Reading a minibinder's interface with an aldehyde-activating protein

A tryptophan on a surface loop, ringed by binder side chains, marks this site on an aldehyde-activating protein from Alphaproteobacteria. The site continues across neighbouring strands to a helix with a nonpolar face. All structures and outcomes here are predicted by a model, and none comes from an experiment.

Target sequence: MSHPVKGQCLCGATKFAVTLKNSDVDACHCAMCRSWSAGPFMGVVATSGPEFEDEASVGIYRSSEWAERVFCKNCGSAIAWRMADGQGHVAISAGTVPLPDDAKLTLQVFIDQKPEFYSFAEKTKEMTGPELIAAFSGGEGA

Starting minibinder, 90 residues: GGLVTKREFRKMSPGERREAREDAADMLFIFMHSEQMTPRDARLLAKAMLKSPYLSRREKRELRRFLRENAGDKHFPALVFMFIYRLLRQ

Computed backbone of the complex, before any changes:
Amino acid sequence: MSHPVKGQCLCGATKFAVTLKNSDVDACHCAMCRSWSAGPFMGVVATSGPEFEDEASVGIYRSSEWAERVFCKNCGSAIAWRMADGQGHVAISAGTVPLPDDAKLTLQVFIDQKPEFYSFAEKTKEMTGPELIAAFSGGEGA
Amino acid sequence: GGLVTKREFRKMSPGERREAREDAADMLFIFMHSEQMTPRDARLLAKAMLKSPYLSRREKRELRRFLRENAGDKHFPALVFMFIYRLLRQ
């Protein structure tokens, strides 16, 4: 059963509680996530939170019409990607929360936007943007 | 989680179908990290969802109406993505 875990930014000024859906880590290789994270954004899905202990250092960047990128104003740590209307799941930066030893990288999206200079050793499901769109129709893996 | 085929979905129990819809919502949520999506991308996603196993016939009618009502809106991609996400999670 789910219970909140505690997370924080690099400097500790931004502390929060979240409830994670599971410990599966996703990597997003899109250009915006790479600009924000200096690599893919490595996220875990939260079903509630983040509930901040003190909002003084919480930065919010409205990065598009539908999303906000949450960060610590003091140290710059990326904390969360979330829908701007406050609804639904939140993607928490995997590096800001404790994860169990058996946490795994399970999915890489926008693999067609990944630069050539890195790759993960893990064998994971990989999807391009067009493959993601097509997959919603219920076709075989595309 | 992940996205399933129509054949796989048909074999699922009601509980498994609910989980499959939540997994689809998770995948859409992850897809939306690419915030440079265009009106064309939104139309392609909507077309895929209208063919999908995840939405009921009533939900597909609602989506068609929503697409008609918002077709000229400059915020069309955001409106479509958020509407579909909400449908998947209800």

That tryptophan is the target's Trp66. Each binder mutant is compared with the reference, the best design so far, which at first is the starting design.

Arg89, in the binder's fifth helix, rests against target His89. Does Arg89 to Glu reduce affinity for the target?

Result: No, predicted affinity seems steady. Glutamate forms a hydrogen bond with the same histidine, apparently an even trade, and the reference keeps arginine.

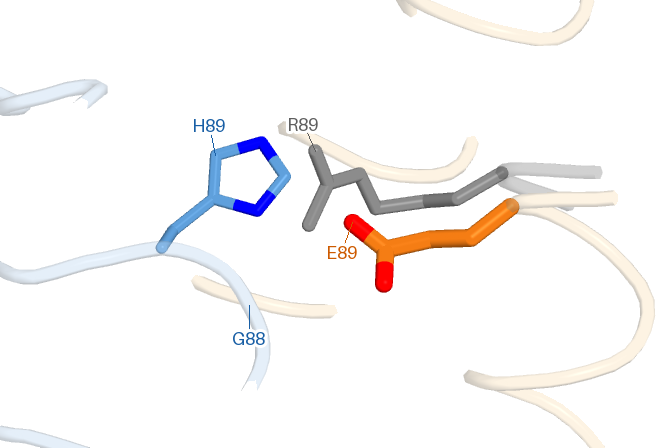
Arg89 to Glu, with the old side chain gray, the new one orange, and target Gly88 and His89 blue. In every panel, a dashed line is a polar contact in that particular model; the text counts only contacts that most of the models share.

Ser34, in the loop after the binder's second helix, touches target Cys30 and Phe110. Compared with the reference, does Ser34 to Asn improve binding?

Result: Yes, modelled binding improves, and this mutant becomes the reference. Asparagine touches the same residues, and its larger amide may fit against them better. Shifts elsewhere could also matter: binder Leu44 reaches target Ile133, for example, although binder Tyr85 loses a hydrogen bond to target His89.

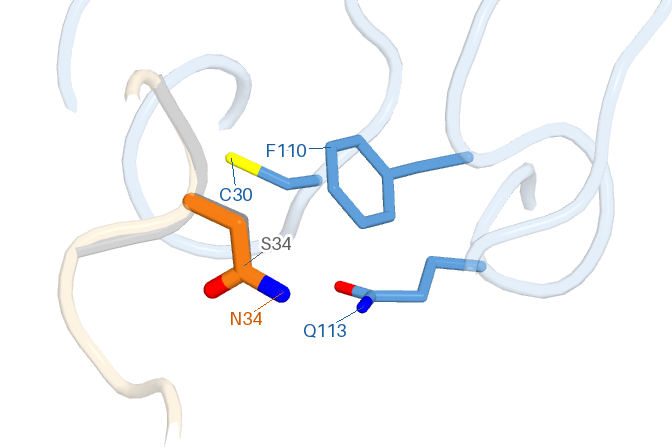
Ser34 to Asn beside target Cys30, Phe110 and Gln113.

Lys6, in the binder's first helix, lies against target Gly138, and their backbones share a hydrogen bond. Would you expect Lys6 to Ala to loosen the binder's hold?

Result: No, the predicted hold is about the same. Alanine gives up the packing but keeps the backbone bond, which needs no long side chain and may be the more useful contact. Lysine stays.

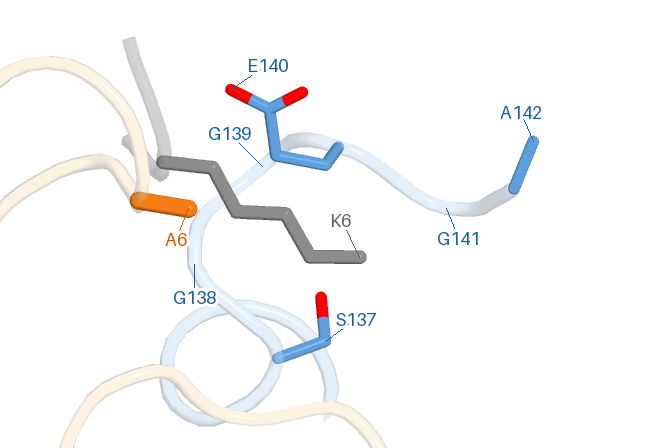
Lys6 to Ala beside target residues Ser137 through Ala142.

Leu79, in the binder's fifth helix, makes no lasting contact with the target. How is binding affected by Leu79 to Lys?

Result: It hardly is, by prediction. Lysine finds no partner on the target either, which probably explains why the added charge is tolerated. The reference is unchanged.

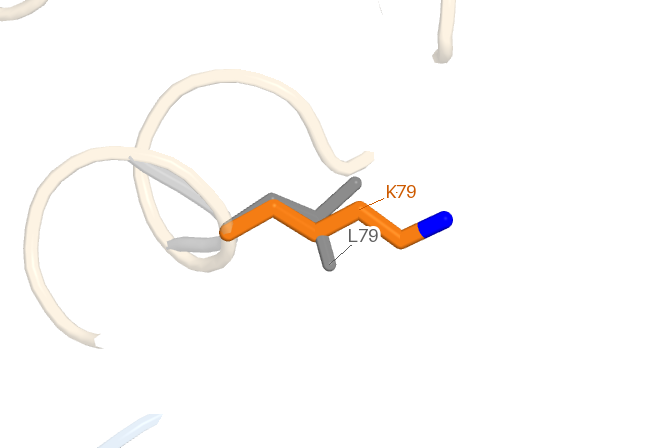
Leu79 to Lys, with no target residue near enough to draw.

Phe29, in the binder's second helix, presses on target Trp81, His89, Val90 and Ala91. Were the binder to carry Phe29 to Gly, how would it fare?

Result: Likely better than the reference, the prediction says, so the mutation is carried forward alongside Asn34. Glycine only grazes target Trp81 and His89, but binder Asp23 gains a salt bridge to target Lys21, and binder Pro77 and Tyr85 settle against target Trp66 and His89 respectively. One reading is that the ring crowds the target's strands, and removing it lets other parts of the binder seat better.

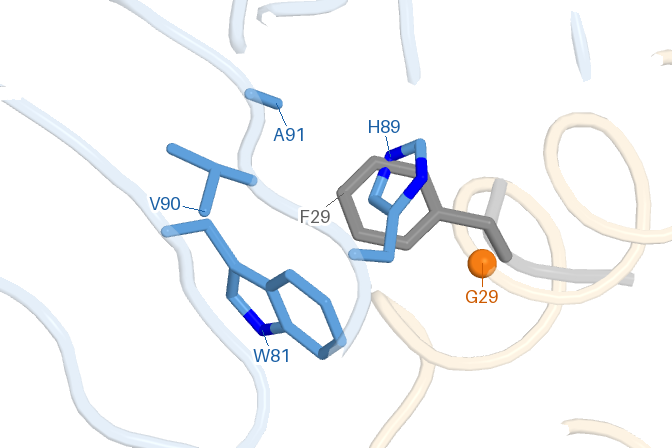
Phe29 to Gly beside target Trp81, His89, Val90 and Ala91.

Phe31, in the same binder helix, meets a nonpolar patch made of target Phe110, Leu132 and Ile133. Does Phe31 to Leu reduce affinity?

Result: No, computed affinity seems to increase, and this mutant is the new reference. Leucine keeps those partners, while binder Leu44 and Ala48 lose touch with target Ile133. The contacts alone do not explain the gain, though a smaller, branched side chain may suit the patch better than a flat ring.

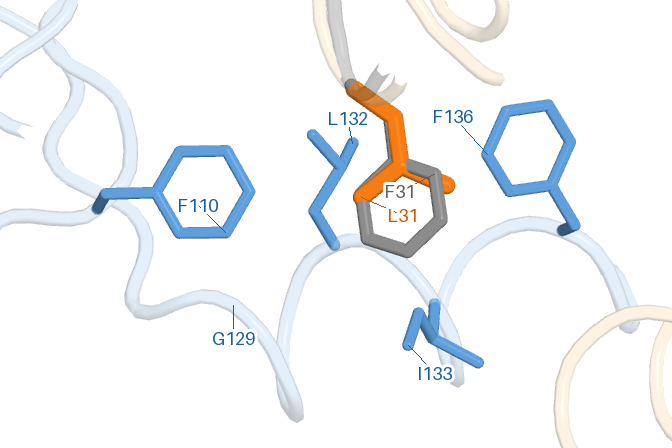
Phe31 to Leu beside target Phe110, Leu132, Ile133 and Phe136.

His33 ends the binder's second helix, touching target Cys28, Cys33, Phe41 and Trp81 and bonding through its backbone to target Arg69. Does the His33 to Met version bind better than the reference?

Result: No, predicted binding is on a par, and histidine stays. Methionine keeps all those contacts except the one with Cys28, suggesting that this pocket needs filling more than it needs histidine's polar ring.

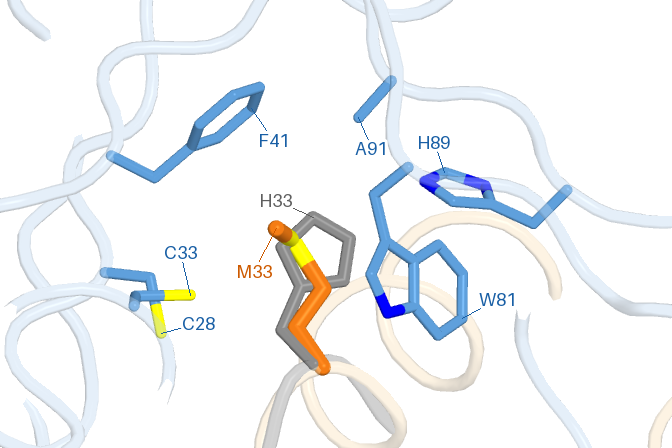
His33 to Met beside target Cys28, Cys33, Phe41 and Trp81.

Next door, binder Met32 lies against target Trp66, Trp81 and Met83, and its backbone forms a hydrogen bond with Trp66. Would you expect Met32 to Phe to loosen the hold?

Result: No, the modelled hold is much the same. Phenylalanine retains only the contacts with Trp66, but binder Phe81 now reaches target Trp81 and binder Asp26 bonds to target His89, perhaps offsetting the losses. The reference keeps methionine.

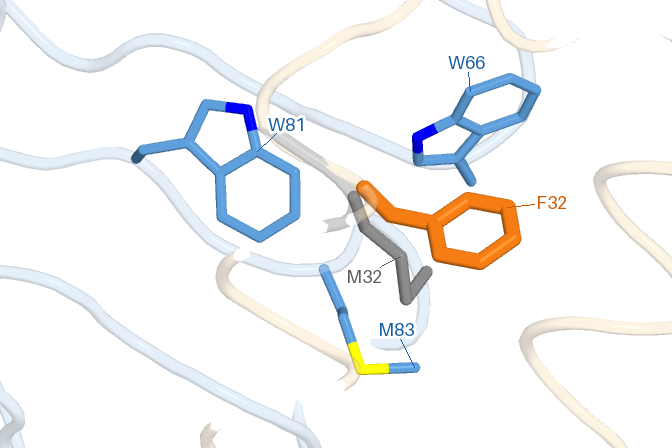
Met32 to Phe beside target Trp66, Trp81 and Met83.

Ile30, also in the binder's second helix, sits on the target's strand residues Asp26 and Val109. How is binding affected by Ile30 to Leu?

Result: Predicted binding scarcely moves. Leucine keeps both partners and adds target Leu107, but these equally sized nonpolar residues probably do the same job. Isoleucine stays.

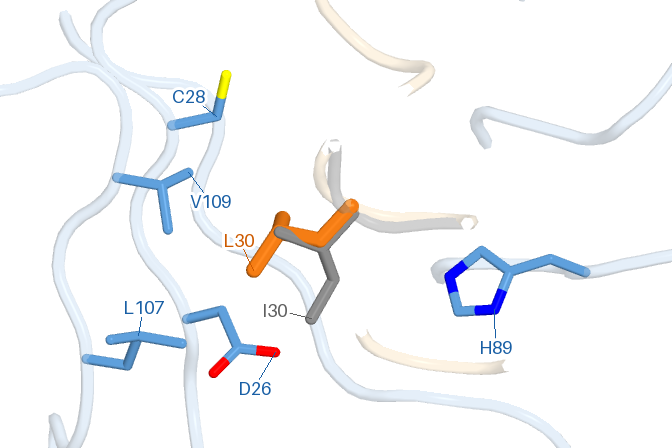
Ile30 to Leu beside target Asp26, Leu107 and Val109.

Binder Leu79 still has no regular target partner in a reference that now includes Gly29 and Leu31. Were this binder to carry Leu79 to Lys, how would it fare?

Result: It is predicted to be on par with the reference, which stands. Lysine again stays clear of the target, so the position seems to lie outside the interface in both backgrounds.

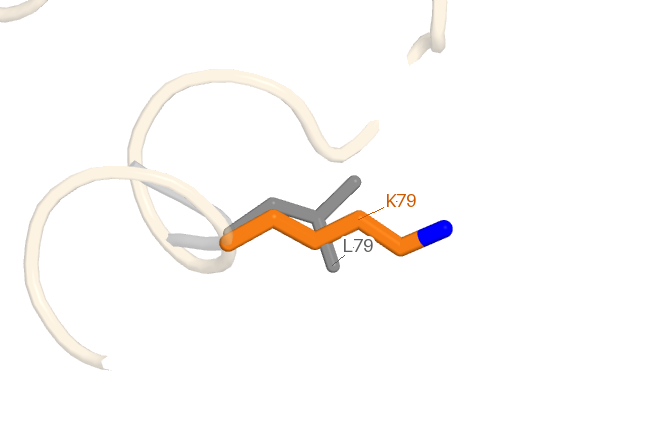
Leu79 to Lys, with no target residue within drawing range.

Phe81, in the binder's fifth helix, leans on target Trp66. Does Phe81 to Val reduce affinity?

Result: No, modelled affinity seems steady. Valine still reaches the tryptophan, so a nonpolar contact without an aromatic ring appears sufficient. The mutation is not carried forward.

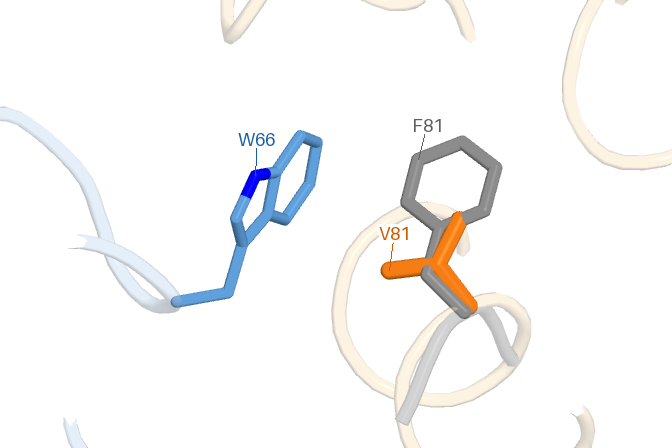
Phe81 to Val beside target Trp66.

Glu22, in the binder's second helix, just brushes target Lys21. Compared with the reference, does Glu22 to Phe improve binding?

Result: No, computed binding is on a par, and glutamate stays. The ring makes no consistent target contact, so its nonpolar surface presumably adds little at this edge of the site.

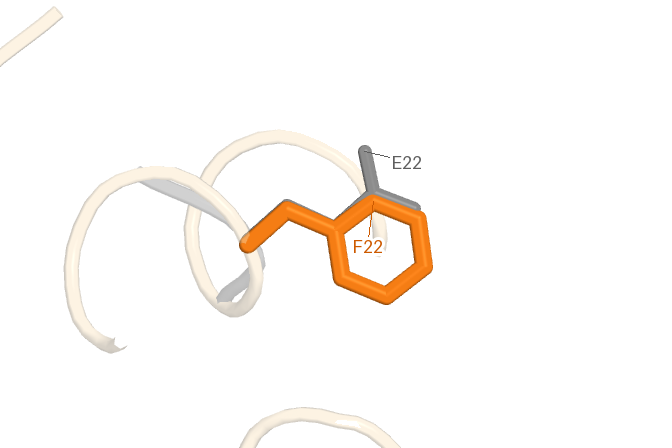
Glu22 to Phe, with no target residue close enough to show.

Binder Asp26, one helical turn along, forms a salt bridge with target Lys21 and touches target Val45. Would you expect Asp26 to Glu to loosen the hold?

Result: No, the predicted hold is essentially unchanged. Glutamate preserves both interactions, probably because the flexible lysine can accommodate a longer acid. The reference keeps aspartate.

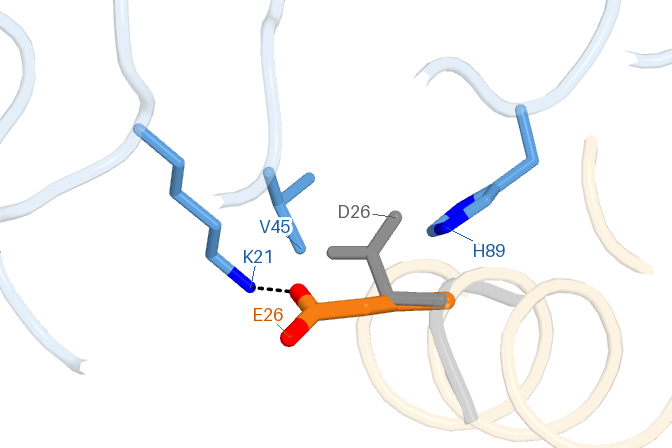
Asp26 to Glu beside target Lys21, Val45 and His89.

Leu3, in the binder's opening loop, rests on Ala135 and Phe136 of a target helix. How is binding affected by Leu3 to Phe?

Result: Not appreciably, as modelled. Phenylalanine keeps both contacts and extends to target Leu132, yet leucine seems to cover enough of this nonpolar face already, and it stays.

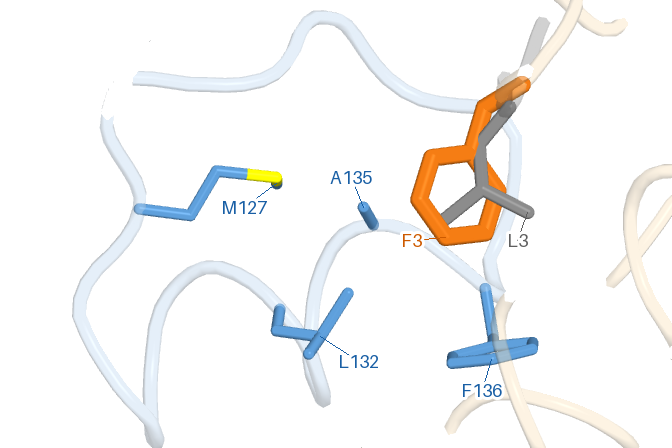
Leu3 to Phe beside target Met127, Leu132, Ala135 and Phe136.

Pro77, early in the binder's fifth helix, touches target Trp66. Were the binder to carry Pro77 to Val, how would it fare?

Result: Likely level with the reference, by prediction. Valine also meets the tryptophan, suggesting that either compact nonpolar residue will serve. Proline is retained.

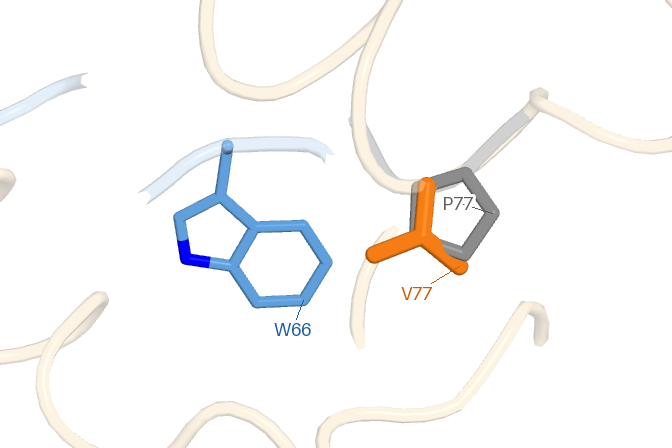
Pro77 to Val beside target Trp66.

Met27, in the binder's second helix, contacts target Leu107 and Phe136. Does Met27 to Tyr reduce affinity?

Result: No, predicted affinity seems steady. Tyrosine touches the same pair, its ring plausibly standing in for methionine's nonpolar chain. The reference is unchanged.

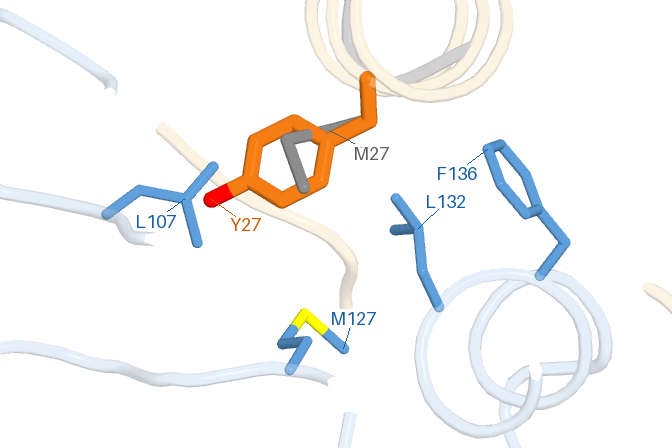
Met27 to Tyr beside target Leu107, Met127, Leu132 and Phe136.

Met82, in the binder's fifth helix, lies against target Trp66, Met83 and Asp85. Does the Met82 to Tyr version bind better than the reference?

Result: No, modelled binding is on a par, and methionine stays. Tyrosine keeps the packing and adds hydrogen bonds to the target backbone at Trp66, Ala84 and Asp85. These may merely replace bonds that the same groups would make with water.

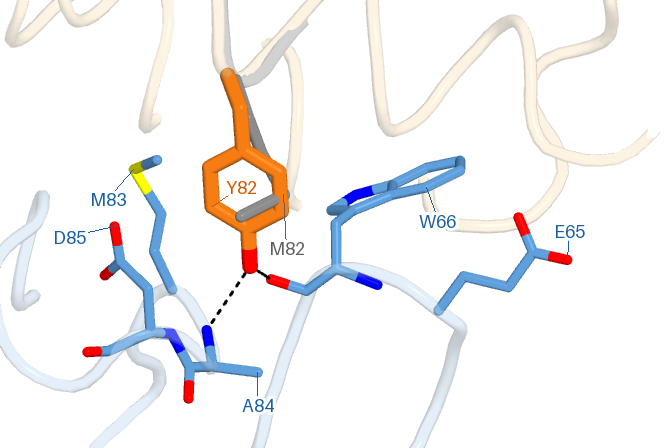
Met82 to Tyr beside target Trp66, Met83, Ala84 and Asp85.

The best design of the series combines Ser34 to Asn, Phe29 to Gly and Phe31 to Leu. It ranks far above the start in the predictions, and its interface is modelled with confidence.

Its sequence: GGLVTKREFRKMSPGERREAREDAADMLGILMHNEQMTPRDARLLAKAMLKSPYLSRREKRELRRFLRENAGDKHFPALVFMFIYRLLRQ

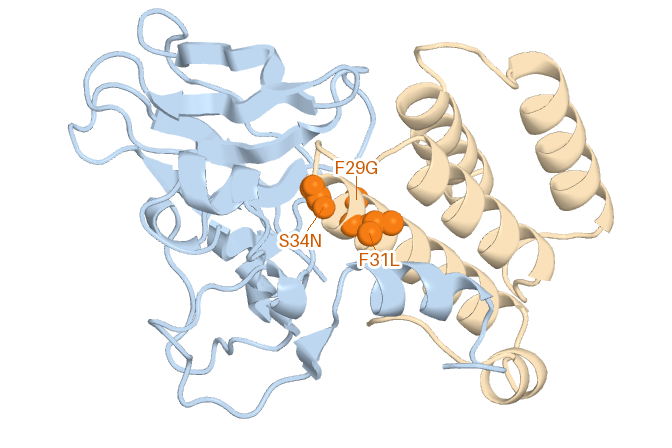
The whole final complex, with the target pale blue, the binder pale orange, and side chains that differ from the start as orange spheres.

Against this target, the predictions favor a second helix without excess bulk: glycine over phenylalanine at binder position 29, facing target Trp81 and His89, and leucine over phenylalanine at 31, facing target Phe110, Leu132 and Ile133. Just past that helix, they prefer asparagine to serine at 34.

Nonpolar packing carries much of the remaining modelled interface. Binder Met32, Pro77, Phe81 and Met82 gather around target Trp66, while binder Leu3, Met27, Leu28, Leu45 and Met49 cover target Phe136, and those that are mutated accept another largely nonpolar side chain. Either acid at binder position 26 pairs with target Lys21, and histidine or methionine serves at 33. Binder Glu35 bonds to target Ser63, Ser64, Arg69 and Trp81 and looks worth keeping, though no mutant tests it.

The predictions argue against phenylalanine at 29 and 31. They also give no reason to pursue extra contacts for their own sake, or to expect much from binder positions such as 22 and 79 that scarcely reach the target.